Mutating a minibinder against archaeal CheW

The target is the archaeal chemotaxis protein CheW: MAEITPGVKAISDGELQLVVFKIGVEEFGVEIMKVQEIIRMTNITRIPQAPDYIRGIINLRGKIIVVINLNVVLGMETKEQDENTRIIVANIDDTVMGFVVDSVSEVIRLPQKSVEPAPAVIADKIGTEYVMGVGNLDNRLLILLNLNKILGAKELHSVRSISTDAAEEAATT

The starting binder is a 74-residue miniprotein: GLRNMTFDEFMEKYGDDGNPALYLLSALQDEKELSQEEIDAFLDAYDAFMDEAEDGKISEEEAFKKFYEKFINQ

All structures and effects described here are computed, not measured, with each design judged at its predicted interface.

1. The first mutant, p.Asp40Asn, is predicted to boost binding. Asp40, in the binder's third helix, forms a salt bridge with target Arg86. The neutral amide of Asn40 still lies against Arg86 and hydrogen-bonds to both it and target Asn84, although binder Leu43 loses contact with the arginine. An amide can donate as well as accept hydrogen bonds, which may suit this polar patch better than a carboxylate does. This mutant becomes the template, the design on which subsequent mutations are made.

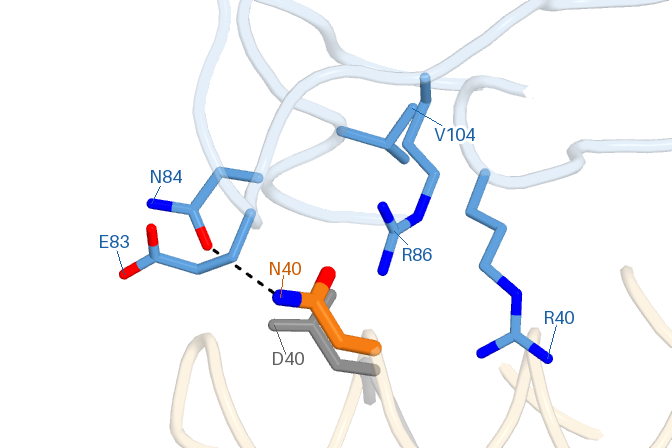
Binder p.Asp40Asn near target Asn84 and Arg86, with the old side chain in gray, the new one in orange and target residues in blue. Only one of the repeated predictions is pictured each time, with dashes for its possible hydrogen bonds; the discussion ignores those that don't recur across predictions.

2. Combining p.Asn19Gly with p.Leu22Ile leaves predicted binding about the same. In the loop before helix 2, Asn19 hydrogen-bonds to the backbone of target Gln36, whereas Gly19 makes a main-chain bond to target Val35. Ile22 keeps the leucine's hydrophobic contacts with target Ile32, Val35 and Ile38 and also meets Glu37. Elsewhere, binder Tyr46 gains a hydrogen bond to that glutamate, while binder Asp47 loses its salt bridge to target Arg61. The exchanges may simply balance, and the template is unchanged.

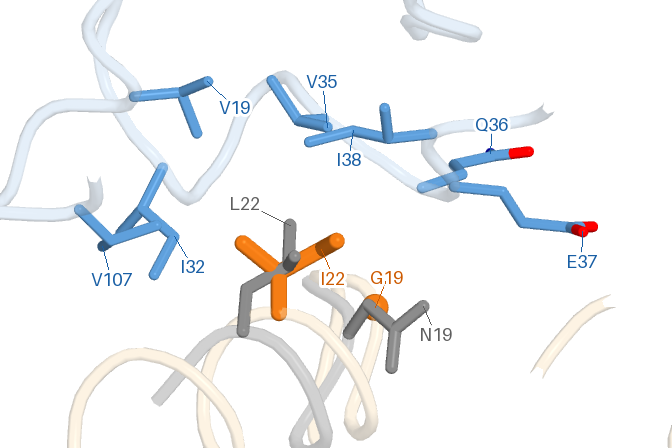
Binder p.Asn19Gly and p.Leu22Ile beside target Ile32, Val35, Gln36 and Ile38.

3. Together, p.Tyr23Lys and p.Asp44Trp are predicted to diminish binding sharply. In the template, Tyr23 of helix 2 rests against target Gln17 and Ile32, and Asp44 of helix 3 pairs with target Arg40 and Arg86. The mutant cannot be placed reliably on CheW, so its contacts are unknown. Putting a charge beside Ile32 could be costly, as could replacing the arginines' acidic partner with a bulky indole, but the two effects cannot be separated. Both mutations are discarded.

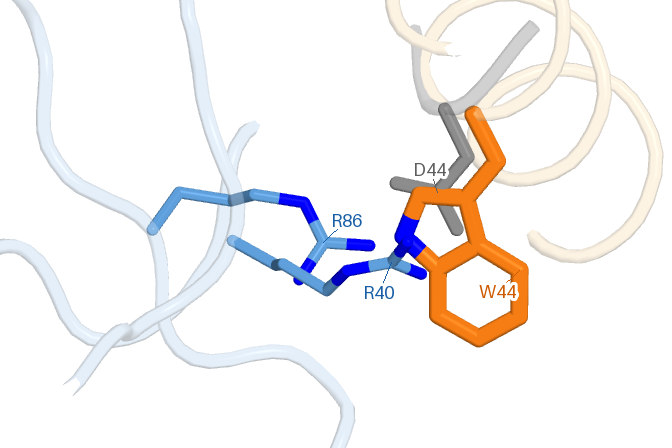
Binder p.Asp44Trp near target Arg40 and Arg86, with the mutant superimposed on the template's pose.

4. A boost in binding is predicted for p.Asp47Gln with p.Glu60Tyr. Asp47, in helix 3, forms a salt bridge with target Arg61 but sits near the similarly charged target Glu37. The longer, neutral Gln47 lies against target Ile39 and hydrogen-bonds to the backbone of target Arg40. In helix 4, Glu60 has no persistent contact in this template, and Tyr60 only grazes Arg61. The contacts make Gln47 the more plausible contributor, though the mutant does not isolate it. Both mutations join Asn40 in the template.

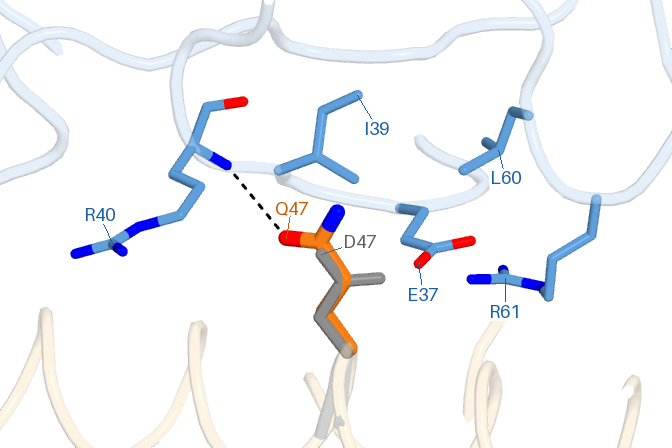
Binder p.Asp47Gln among target Glu37, Ile39, Arg40 and Arg61.

5. The reversion p.Asn40Asp diminishes predicted binding. Asp40 restores the salt bridge to target Arg86, bonds to it through the main chain, and brings binder Leu43 back against it. However, the hydrogen bond to target Asn84 disappears, as does the contact between binder Asp17 and target Met33. The amide is now preferred in two backgrounds, suggesting that linking Asn84 and Arg86 is worth more here than an ion pair. Asn40 stays.

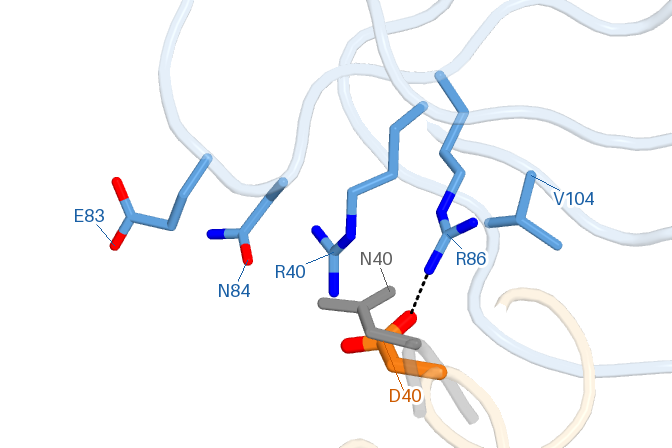
Binder p.Asn40Asp next to target Asn84 and Arg86.

6. With p.Ser26Gln, binding is predicted to hold roughly steady. Ser26, in helix 2, touches target Val107. Glutamine keeps that contact and reaches further, hydrogen-bonding to target Gln17, Arg109 and the backbone of Ile108. The richer network brings no evident advantage, perhaps because ordering and desolvating a flexible polar side chain costs about as much as the bonds return. The template retains serine.

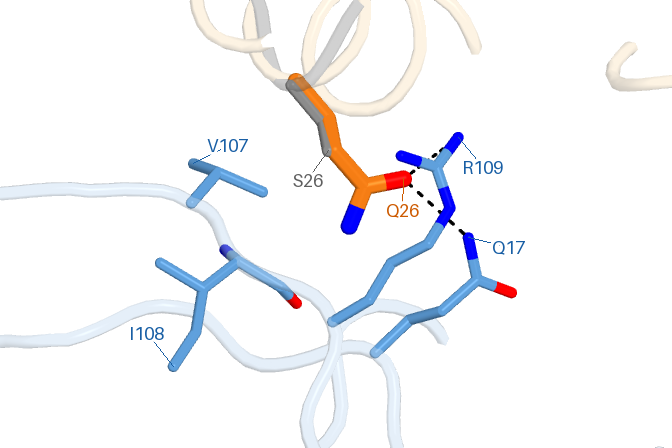
Binder p.Ser26Gln with target Gln17, Val107, Ile108 and Arg109.

7. The pair p.Ile39Asn and p.Gln47Val is predicted to diminish binding severely. Binder Ile39, in helix 3, leans on target Ser105, and Asn39 replaces this with a hydrogen bond to the serine's backbone. Val47 is short and has no polar group, so it gives up the bond to the target Arg40 backbone and merely brushes target Glu37, Ile38 and Ile39. Binder Leu43 and Tyr46 also lose their contacts with target Val104 and Glu37, respectively. Helix 3 seems less well seated, for which either mutation could be responsible, and neither is kept.

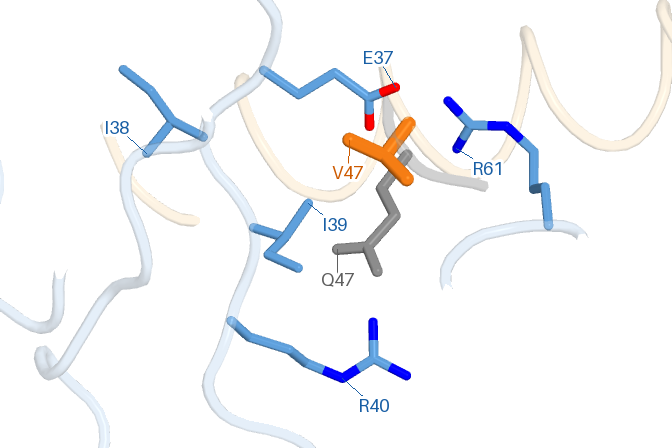
Binder p.Gln47Val facing target Glu37, Ile38, Ile39 and Arg40.

8. Introducing p.Asn19Lys alongside p.Asp30Gln is expected to diminish binding. Lys19 abandons the bond to the target Gln36 backbone, stretches along target Ile32, Met33 and Val35, and bonds to the Met33 backbone. In helix 2, Gln30 still touches target Arg109 but cannot form the salt bridge that Asp30 makes. The lost ion pair, or a lysine on a largely hydrophobic patch, could account for the decline. The template stands.

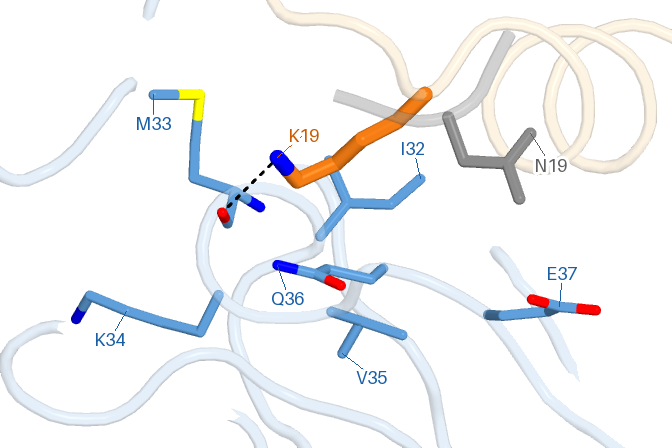
Binder p.Asn19Lys near target Ile32, Met33, Val35 and Gln36.

9. On its own, p.Met50Lys is predicted to diminish binding. Met50, in helix 3, lies against target Arg61, whereas Lys50 contacts target Glu37 instead. The binder settles in a different position, with Leu22 gaining contact with target Ile38 and Asp17 leaving target Met33. An uncharged methionine is probably a more comfortable neighbor for the arginine than another positive side chain. Met50 is retained.

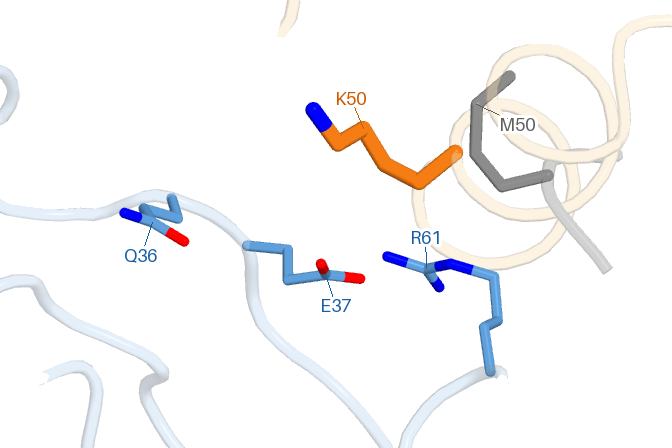
Binder p.Met50Lys near target Glu37 and Arg61.

10. Little change in binding is predicted for p.Gln47Glu. Glutamate preserves the contact with target Ile39 and the hydrogen bond to the target Arg40 backbone, and adds a salt bridge to Arg40. Since an acid of this length does as well as the amide, negative charge alone is unlikely to be a liability at position 47. Reaching the backbone with a polar tip seems more important. The template keeps Gln47.

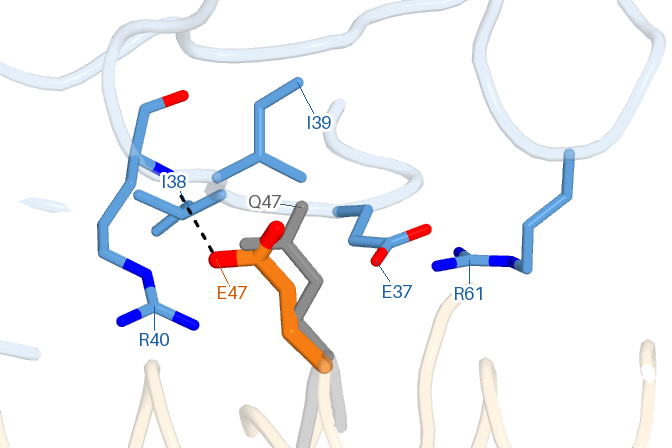
Binder p.Gln47Glu beside target Ile39 and Arg40.

11. Predicted binding is greatly diminished by p.Gln47Leu with p.Tyr60Ala. Leu47 still touches target Ile39 but cannot hydrogen-bond to the Arg40 backbone, and Ala60 gives up the tyrosine's light contact with target Arg61. Binder Met50 and Asp51 also disengage from Arg61, and binder Tyr46 from target Glu37. As in mutant 7, a nonpolar residue at 47 accompanies a large loss, though again a second mutation shares the possible blame. Neither is carried forward.

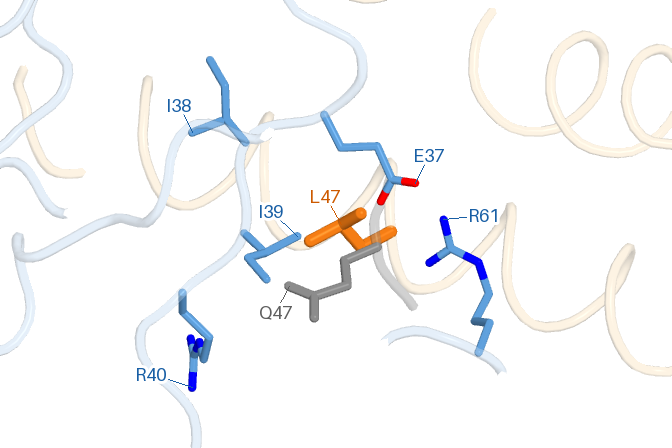
Binder p.Gln47Leu among target Glu37, Ile39, Arg40 and Arg61.

12. The mutant carrying p.Lys13Ile and p.Asp30Glu is predicted to bind much as the template does. Position 13, in helix 1, makes no lasting contact with CheW as either lysine or isoleucine. Glu30 maintains the salt bridge to target Arg109, which appears to accept either length of acid. The template is left as it is.

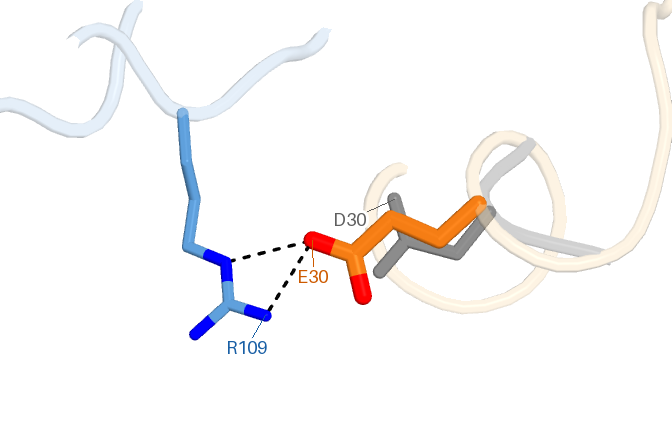
Binder p.Asp30Glu and target Arg109.

13. Pairing p.Leu2Ile with p.Gly56Lys is predicted to boost binding. Position 2 lies in the N-terminal loop and position 56 toward the end of helix 3, and neither consistently touches the target before or after mutation. The contacts therefore do not explain the gain, and an effect on the binder's own fold is only conjecture. Both mutations enter the template.

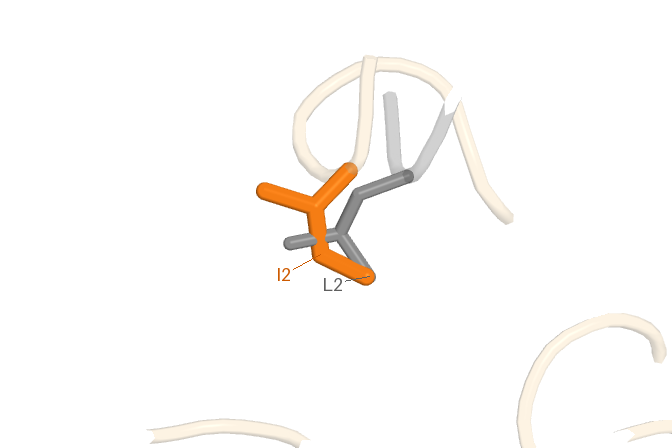
Binder p.Leu2Ile, with no target residue close enough to be drawn.

14. For p.Pro20Arg with p.Met50Lys, the prediction is strongly diminished binding. Position 20, early in helix 2, stays clear of the target with either residue. Lys50 now forms a salt bridge with target Glu37, but it also puts its positive charge next to target Arg61, where methionine offers a neutral surface. Binder Tyr46 loses Glu37, and binder Asp51 no longer nestles against Arg61. This agrees with mutant 9, although removing the proline may add to the damage. Both mutations are dropped.

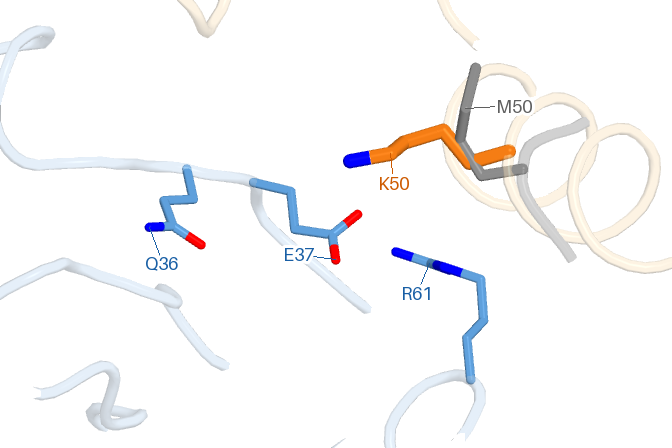
Binder p.Met50Lys with target Glu37 and Arg61.

15. Making p.Gly15Phe and p.Asn19His together diminishes predicted binding. Neither residue at loop position 15 engages the target. His19 still touches target Gln36 but lacks the asparagine's bond to its backbone. Further away, binder Leu43 loses target Val104 and binder Met50 loses target Arg61, while binder Tyr14 picks up target Arg109. Mutant 2 tolerates the loss of the Gln36 bond, so the cause may instead be added bulk in this loop. The template does not change.

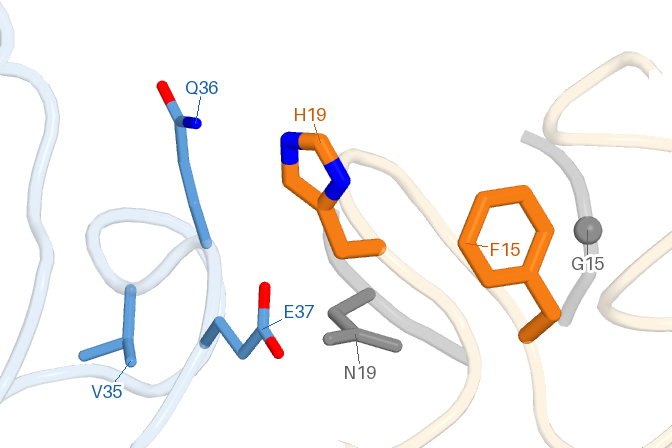
Binder p.Gly15Phe and p.Asn19His, with target Val35, Gln36 and Glu37.

16. Binding is predicted to be essentially unaffected by p.Ser26Gln with p.Ile39Val. Where Ser26 touches only target Val107, Gln26 again extends to target Gln17, Ile108 and Arg109. Binder Ile39 only skims target Val104, Ser105 and Glu106 in this template, and the smaller Val39 rests on Ser105. As Gln26 alone is neutral in mutant 6, valine is probably an acceptable substitute. Neither mutation is adopted.

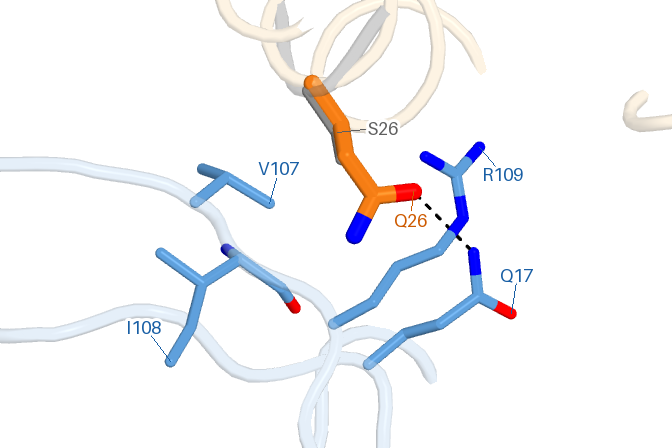
Binder p.Ser26Gln beside target Gln17, Val107, Ile108 and Arg109.

The best design is mutant 13, which carries p.Leu2Ile, p.Asp40Asn, p.Asp47Gln, p.Gly56Lys and p.Glu60Tyr. Its interface is modelled with confidence, and it is predicted to bind far better than the starting design.

Its sequence is: GIRNMTFDEFMEKYGDDGNPALYLLSALQDEKELSQEEINAFLDAYQAFMDEAEDKKISYEEAFKKFYEKFINQ

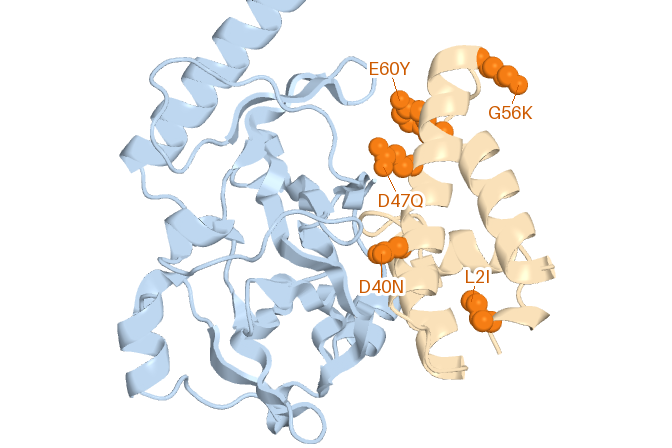
The final complex, with the target in pale blue, the binder in pale orange and side chains that differ from the start as orange spheres.

The predictions favor a binder that lays helices 2 and 3 across CheW's strands, combining hydrophobic contact with well-placed polar groups. Binder Leu22, Tyr23, Leu25 and Leu43 cover target Ile32, Val35, Ile38, Val104 and Val107, while binder Asn19, Gln29 and Gln36 bond to the target's backbone. Most of these are not tested individually. The clearest preferences are asparagine over aspartate at binder position 40, linking target Asn84 and Arg86, and methionine over lysine at 50, against target Arg61. Position 47 appears to need a long polar side chain, glutamine or glutamate, that reaches the target Arg40 backbone. Acids at binder positions 30, 44 and 51 complement target Arg109, Arg86 and Arg61, respectively, and position 26 accepts serine or glutamine.

The predictions argue against a positive charge at binder position 50. With less certainty, because the mutations come in pairs, they also disfavor aliphatic residues at 47, bulky ones at 19, and replacing Tyr23 and Asp44 together. Extra hydrogen bonds or salt bridges do not by themselves ensure better predicted binding to this surface.